The target is a bacterial HEAT repeat domain-containing protein. The site was a mostly helical surface on which leucine, isoleucine and aromatic side chains lay among glutamines and several charged residues, and a 72-residue minibinder faced it with its second and third helices.

Target sequence: MIDNLDQIREVAQKDTFINEITVFVDNLIAQDKTKALYLLKQLFFAPEIHPRVRYMLAQRLGKMGPIQLFQQLLSYFILRKFPDTLSLISALRSFNQPEAVPALVDYYPHASYREQLEIIETLAQVSAPETVEFLSQIFNDQIEYANALEPEQREEIRQNASSALSRKIMRFDSL

Starting binder sequence: NELKEAIEEQIEVLEEEKEKVEKSGGSSLEVLAIEMLINIARQLLAAVDDGDADDEDEDDIEDDLELIEDVV

Here is the predicted structure of the unmutated complex.
């Protein structure tokens, strides 16, 4: 029973009711995108929100957010002014804007394993010519990583880069 | 009025921050990020000046300004 912003903010501090929050958010988006956007912006930027909840919200921002919100998120990412970097990358992905690519590529060698997977997926989605070259560098193990990766993580990254390249080739074929 | 002045002050802060980053050898990405914030702030200023904003629009503008202020 979530009726207002204050109730949602309190419940969202934990991931206990994440399924209920998700259903409420998705229903609100279907009913009233303007109110949904306001709610999601308030929750996403609130520092007390549980990271799993923020990650869920991030995936929805690009479905209704204006380009100005994308620019704000990208600025936060570039300036390293948002502590939940994974959720921020997921928010950037949801907008599907090629303007995010230079910043994501610059960050990729310093990113965590989870963030690297999110960046690869973003590069797979956006229509930008430089993504193919960078994904190829990832696949061919040509990135100078700042942090050591476990062999299993390196193989998963390589497989994700391969999958991303295949999807981009299929999009070109459908043209 | 007060909102307009707050936006104008934040633009000045951002212009100074941009100059600081340029002089300290900051990356072209950092400069781009600050320029995006300046452009957003100018759009907020235009929305306030246009006179089309209602109370809910002004609340949105205040929220967006706060997000810009938090970056600096």
């Amino acid at each position: 029973m979530i009726d207002n912003l204050d109730q949602i903010r309190e419940v969202a501090q934990k991931d206990t009711f994440i399924n209920e929050i998700t259903v409420f958010v998705d229903n609100l988006i279907a009913q009233d995108k303007t109110k949904a956007l306001y709610l999601l912006k308030q929750l996403f930027f609130a520092p007390e929100i549980h990271p799993r909840v923020r990650y869920m919200l991030a995936q929805r921002l690009g479905k209704m957010g204006p380009i100005q919100l994308f620019q704000q998120l990208l600025s936060y990412f570039i300036l390293r002014k948002f502590p939940d970097t994974l959720s921020l990358i997921s928010a950037l992905r949801s907008f599907n804007q090629p303007e995010a690519v230079p910043a994501l590529v610059d960050y990729y060698p310093h990113a965590s394993y989870r963030e690297q997977l999110e960046i690869i997926e973003t590069l797979a989605q956006v229509s930008a010519p430089e993504t193919v070259e960078f994904l190829s560098q990832i696949f061919n193990d040509q990135i100078e990583y700042a942090n050591a990766l476990e062999p299993e993580q390196r193989e998963e990254i390589r497989q994700n880069a391969s999958s991303a390249l295949s999807r981009k080739i299929m999009r070109f074929d459908s043209l | 009025n007060e909102l307009k002045e707050a936006i104008e002050e934040q633009i000045e802060v951002l212009e100074e921050e941009k100059e600081k980053v340029e002089k300290s050898g900051g990356s072209s990405l950092e400069v781009l990020a600050i320029e995006m914030l300046i452009n957003i702030a100018r759009q907020l200023l235009a929305a306030v000046d246009d006179g089309d904003a209602d109370d809910e629009d002004e609340d949105d503008i205040e929220d967006d300004l706060e997000l810009i202020e938090d970056v600096v």

Every structure and binding outcome described here was predicted by computation, and none was measured at the bench.

In the starting model, binder helix 2 placed Leu29 against the target's Pro102 and Asp106, while binder Glu30, Ala33, Met36, Leu37 and Ile40 followed the target helix from Gln71 to Leu79. On binder helix 3, Asp63 hydrogen-bonded to target Gln42, Asp64 formed a salt bridge with target Lys41, and Leu67 and Val71 covered the target's Phe45, Tyr76 and Leu79. Each variant carried substitutions in the binder and was compared with the current lead, meaning the best design up to that point.

The first variant combined L29H and D64F, and it ranked far worse than the starting design. Binder Leu29 had rested on target Pro102 and Asp106, and binder Asp64 had paired with target Lys41. With both replaced, the binder could not be placed reliably, so there were no new contacts to inspect. Giving up an aliphatic contact and a charge pair together was plausibly too costly, but their shares could not be separated.

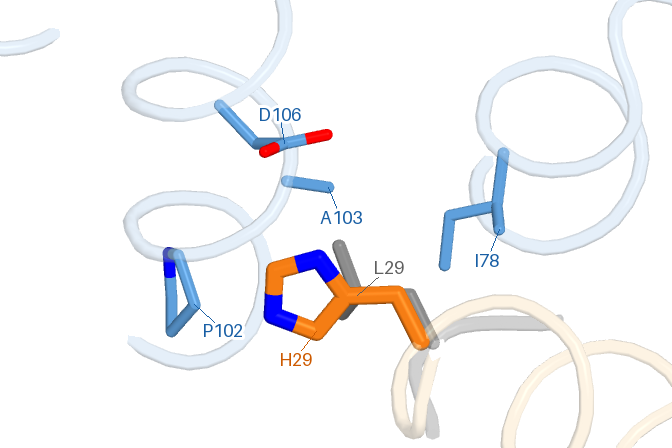
L29H beside target Ile78, Pro102, Ala103 and Asp106, with the old side chain in gray, the new one in orange and target residues in blue. These views use one predicted model apiece and draw its polar contacts as dashes; the text follows the consensus of the predictions, so the two can differ.

With L32Y, the modelled interface improved. Leu32, on binder helix 2, had made no consistent contact with the target, whereas the tyrosine just reached target Leu74, Ile78 and Glu99. The longer aromatic side chain may have covered a little extra surface at the rim of the site, although such light contact was only a partial explanation. This variant became the current lead.

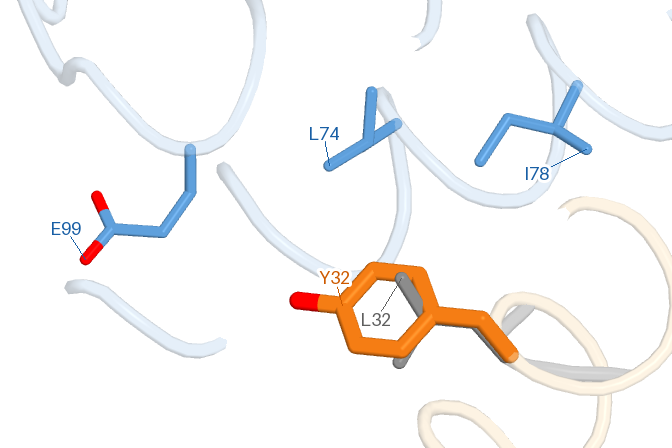
L32Y shown with target Leu74, Ile78 and Glu99.

E30D together with V71L scored below the current lead. At binder position 30, aspartate lay against target Leu79 as glutamate had. On helix 3, binder Val71 had touched target Tyr76, Leu79 and Lys81, but leucine kept only Tyr76 and Lys81, and binder Leu29 also lost touch with target Ala103. The bigger hydrophobic residue therefore brought no extra packing, though either substitution could have caused the decline.

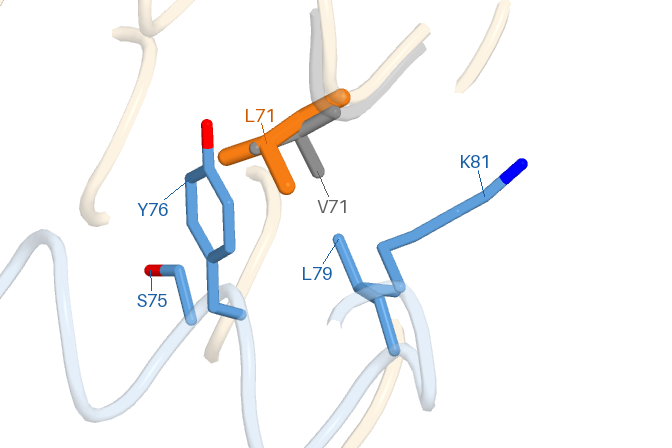
V71L among target Ser75, Tyr76, Leu79 and Lys81.

L37V left the ranking essentially unchanged. Leu37, on binder helix 2, had sat against target Ser75, which the shorter valine only grazed. Binder Ala33 lost its backbone hydrogen bond with that serine, and binder Val71 came away from target Leu79. The contacts did not explain why these losses cost so little, and the current lead kept its leucine.

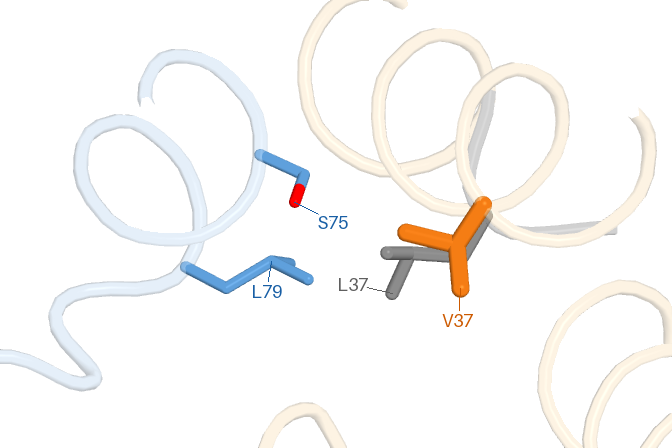
L37V next to target Ser75 and Leu79.

The Q43H variant scored about level with the current lead. Gln43, on binder helix 2, had hydrogen-bonded to target Gln68, and histidine leaned against the same residue instead. One kind of contact apparently made up for the other, and the substitution was not carried forward.

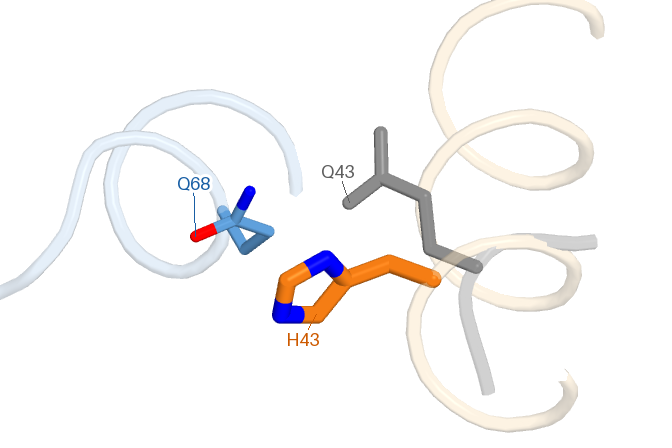
Q43H opposite target Gln68.

When E30Y was paired with Q43E, computed binding went down. Binder Tyr30 met target Leu79 as the glutamate had, and binder Glu43 kept the hydrogen bond to target Gln68 while also packing against it. Nothing in those contacts accounted for the drop. The pair did move a negative charge along helix 2 and add a bulky ring, but neither effect was isolated, and both substitutions were left behind.

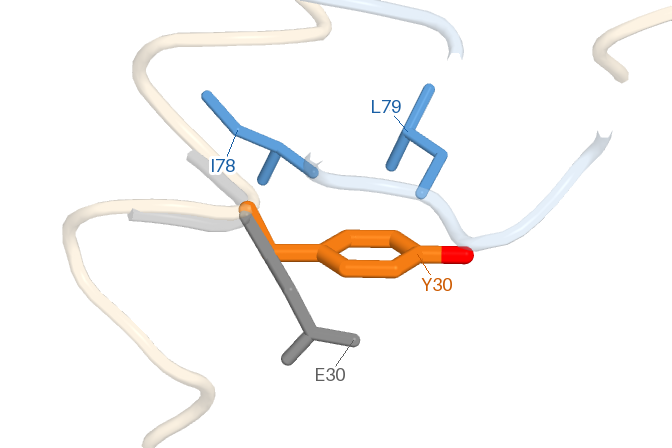
E30Y alongside target Ile78 and Leu79.

M36T was expected to reduce affinity. Met36, in the middle of binder helix 2, had stretched across target Gln71, Leu74 and Ser75, while threonine reached only Gln71. Binder Leu29 also let go of target Ala103, and binder Val71 of target Leu79. A short, polar, beta-branched residue probably could not fill the space over the target's nonpolar Leu74, and threonine is also less suited to a helix. The current lead stood.

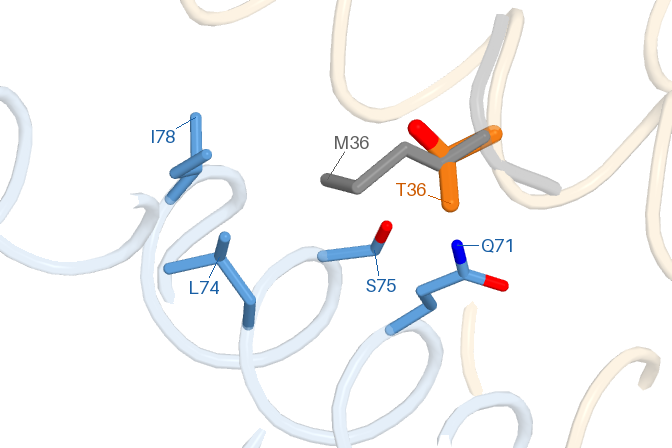
M36T facing target Gln71, Leu74, Ser75 and Ile78.

On its own, D64Y made the modelled interface deteriorate sharply. The salt bridge from binder Asp64 to target Lys41 disappeared, and the tyrosine lay against target Gln72 instead. Binder Leu67 gained packing with target Tyr76 and binder Asp70 gained a backbone hydrogen bond with target Lys81, while binder Leu29 lost target Ala103. The gains evidently did not compensate, which suggested that the lysine needed a polar partner, that a large ring fitted poorly here, or both. Aspartate stayed.

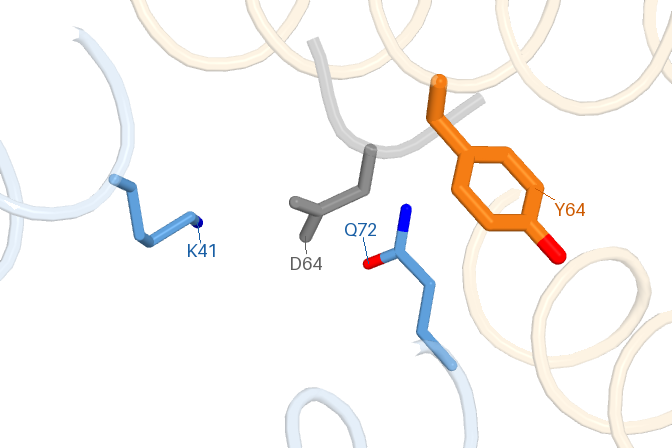
D64Y with target Lys41 and Gln72.

A variant carrying L29M and I68S scored far below the current lead. Binder Leu29 had nestled against target Pro102, Ala103 and Asp106, while Ile68 on binder helix 3 had only brushed target Gln72. Afterwards the prediction offered no trustworthy binding arrangement. Flexible methionine may have fitted less snugly than leucine, or serine may have weakened the binder's own helical packing, but this variant could not distinguish the two.

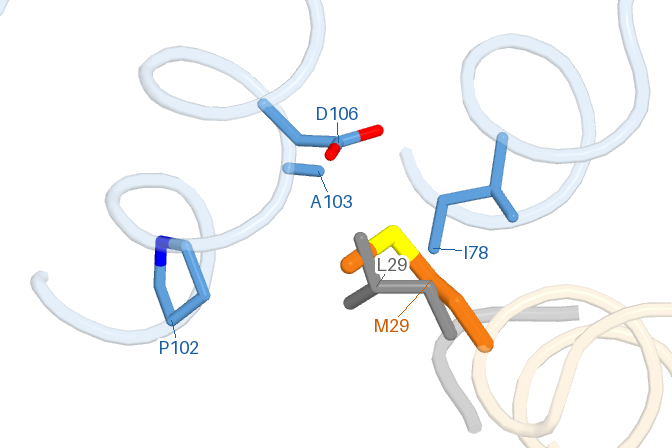
L29M near target Ile78, Pro102, Ala103 and Asp106.

I40R sent computed binding steeply down. Ile40, on binder helix 2, had been seated against target Gln71 and Gln72. Arginine left both and made only a glancing contact with target Gln68. Although glutamines have polar tips, their methylene groups offer a surface for hydrophobic packing, and compact isoleucine probably used it in a way that a long, charged side chain could not. The substitution was discarded.

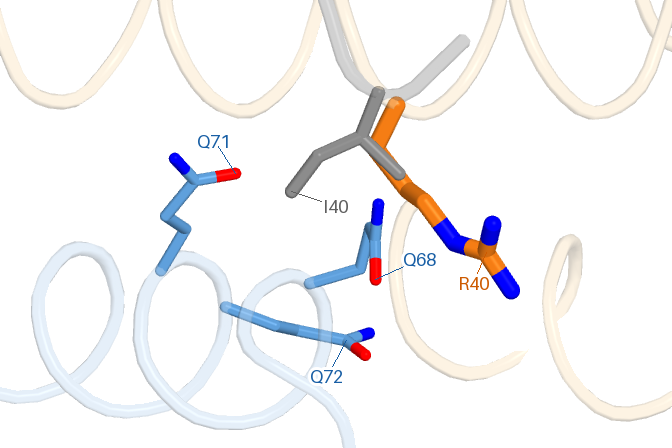
I40R shown with target Gln68, Gln71 and Gln72.

L67N ranked worse than the current lead. Leu67, on binder helix 3, had packed against target Phe45 and Gln72 and shared a backbone hydrogen bond with target Tyr76. Asparagine preserved that bond and the Phe45 contact but lost Gln72, and binder Leu29 slipped off target Ala103. A polar amide was probably a poorer neighbor than leucine for this aromatic patch, and leucine remained.

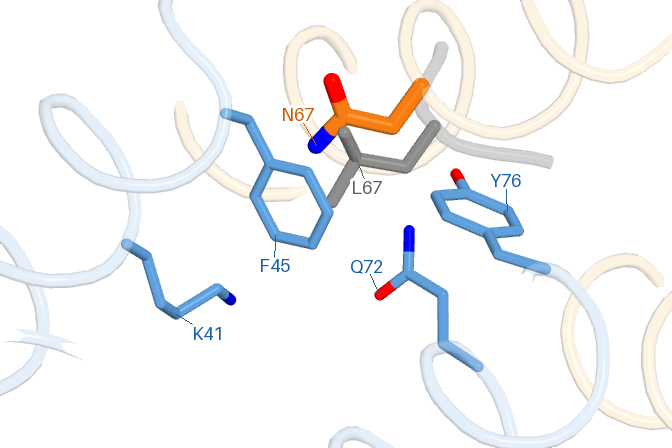
L67N amid target Lys41, Phe45, Gln72 and Tyr76.

D64N made no appreciable difference to computed binding. The binder's salt bridge to target Lys41 became a hydrogen bond to the same lysine. Read alongside D64Y, this suggested that the negative charge was dispensable as long as a small polar side chain still engaged the lysine. With nothing gained, the current lead retained Asp64.

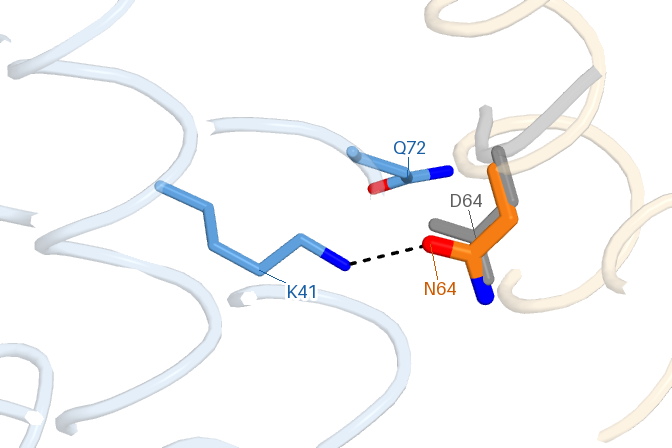
D64N beside target Lys41 and Gln72.

M36L and V71S, made together, were expected to enhance affinity. Binder Leu36 held on to target Gln71 and Leu74 and gave up Ser75, so it preserved the nonpolar contact that threonine had lost. Binder Ser71 stayed against target Tyr76 but exchanged valine's contacts with target Leu79 and Lys81 for a hydrogen bond to target Gln72. Elsewhere, binder Tyr32 settled onto target Ile78, and binder Glu30 parted from target Leu79. The new hydrogen bond was a plausible contributor, though this comparison alone could not assign credit. Both substitutions joined L32Y in the current lead.

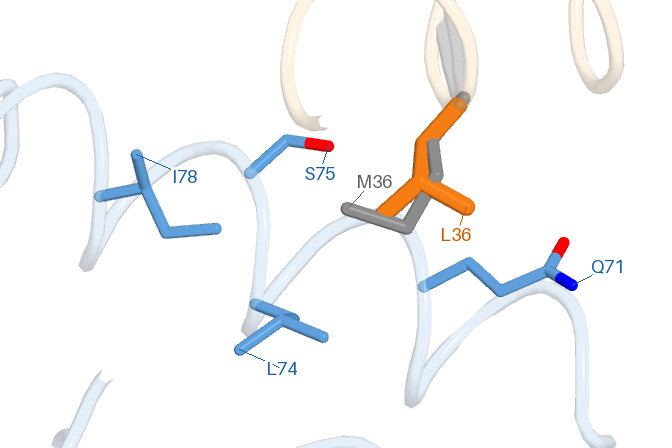
M36L facing target Gln71, Leu74, Ser75 and Ile78.

The combination of L29F and A33S ranked far worse. Binder Leu29 had occupied the patch formed by target Pro102, Ala103 and Asp106. Binder Ala33 had fitted against target Ser75, Ile78 and Leu79, with a backbone hydrogen bond to the serine. No dependable placement emerged for the variant. Both substitutions added bulk, and serine also brought a hydroxyl to a largely nonpolar spot, so crowding was a reasonable guess, without either being singled out. Neither was kept.

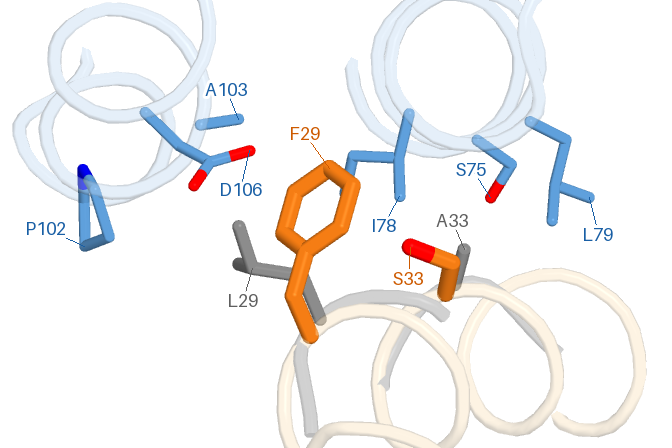
L29F and A33S overlaid on the earlier design's pose, with target Ser75, Ile78, Leu79, Pro102, Ala103 and Asp106.

Q43H came up again, now on a binder carrying Leu36 and Ser71, and it scored above the current lead. In this background binder Gln43 had only skimmed target Gln68, whereas histidine packed against it. Binder Tyr32, meanwhile, lost its packing on target Ile78. Earlier, the same substitution had cost a hydrogen bond, but here there was none to lose, which may explain why its value depended on the rest of the sequence. His43 was carried forward in the new current lead.

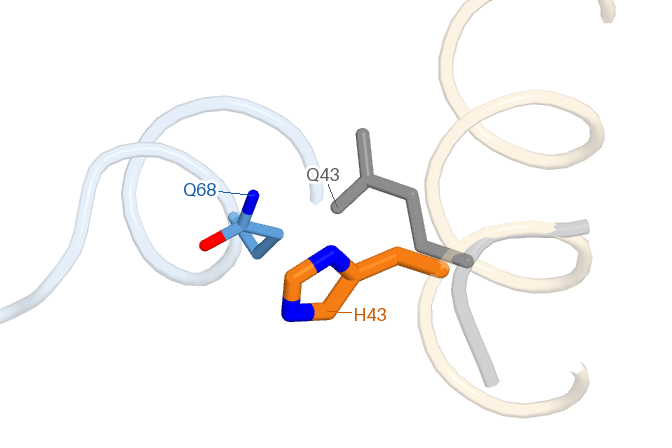
Q43H in the Leu36 and Ser71 background, with target Gln68.

With L67N plus S71V, the modelled interface deteriorated severely. Binder Leu67 had lain against target Phe45, Gln72 and Tyr76, and asparagine retained only the backbone hydrogen bond with Tyr76. Binder Val71 touched target Tyr76, Leu79 and Lys81 but lacked serine's hydrogen bond to Gln72. The backbone bond between binder Ala33 and target Ser75 vanished too. Both helix 3 positions had thus released target Gln72, which may have contributed to the size of the loss. The current lead was unchanged.

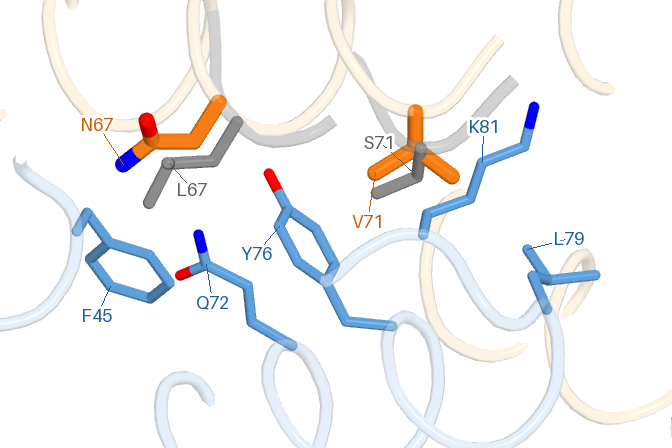
S71V and L67N with target Phe45, Gln72, Tyr76, Leu79 and Lys81.

S71V alone scored below the current lead. Valine kept the contact with target Tyr76 and added target Leu79, but the side-chain hydrogen bond to target Gln72 was gone. Binder Tyr32 regained target Ile78 and binder Leu67 picked up a backbone hydrogen bond with target Gln72, while binder Ala33 lost its bond with target Ser75. This reversal isolated position 71 and showed that the predictions preferred serine in this background, probably because its hydroxyl was worth more than valine's added packing. Serine stayed.

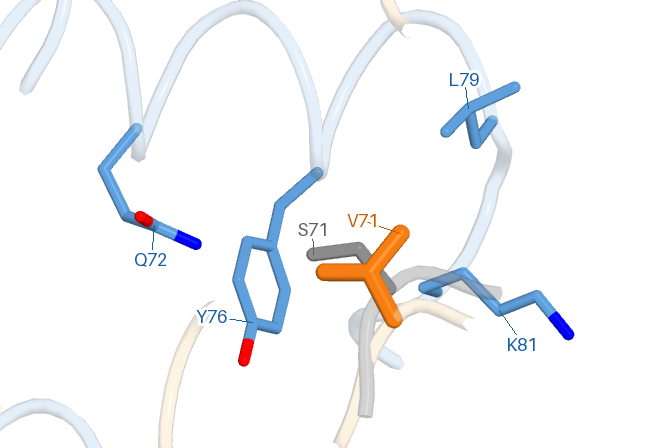
S71V near target Gln72, Tyr76, Leu79 and Lys81.

The best design overall carried L32Y, M36L, Q43H and V71S. It ranked far better than the starting binder, and its interface was predicted with confidence.

Final binder sequence: NELKEAIEEQIEVLEEEKEKVEKSGGSSLEVYAIELLINIARHLLAAVDDGDADDEDEDDIEDDLELIEDSV

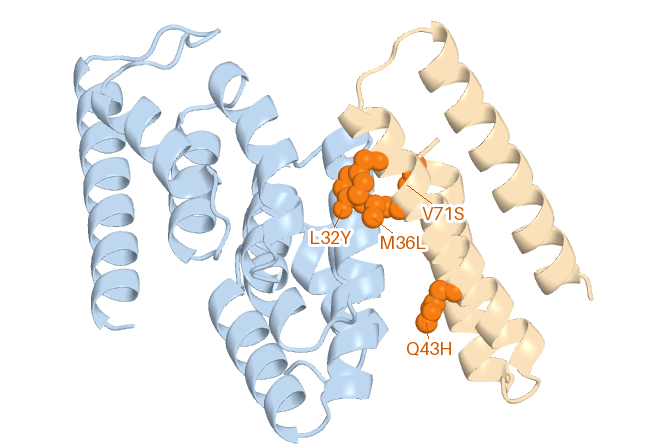
The whole final complex, with the target in pale blue, the binder in pale orange and the side chains changed by L32Y, M36L, Q43H and V71S as orange spheres.

On binder helix 2, the predictions favored a closely fitting aliphatic face: Leu29 on the target's Pro102, Ala103 and Asp106, little Ala33 against target Ser75, Ile78 and Leu79, a residue such as Leu36 long enough to reach target Leu74, and Ile40 across target Gln71 and Gln72. The evidence for positions 29 and 33 came only from paired substitutions. Binder position 37 accepted leucine or valine. At the edges, Tyr32 helped despite having no firm contact in the final model, and His43 against target Gln68 helped once Leu36 and Ser71 were present.

On binder helix 3, they favored hydrophobic Leu67 on the target's Phe45 and Tyr76, flanked by small polar residues: aspartate or asparagine at 64 for target Lys41, and serine at 71 for target Gln72. Binder Asp60 and Asp63 met target Tyr38 and Gln42, respectively, but were never varied. The choices to avoid, by these predictions, were an aromatic ring at 64, a long charged residue at 40, short polar residues at 36 or 67, and trading the hydrogen bond at 71 for more hydrophobic contact.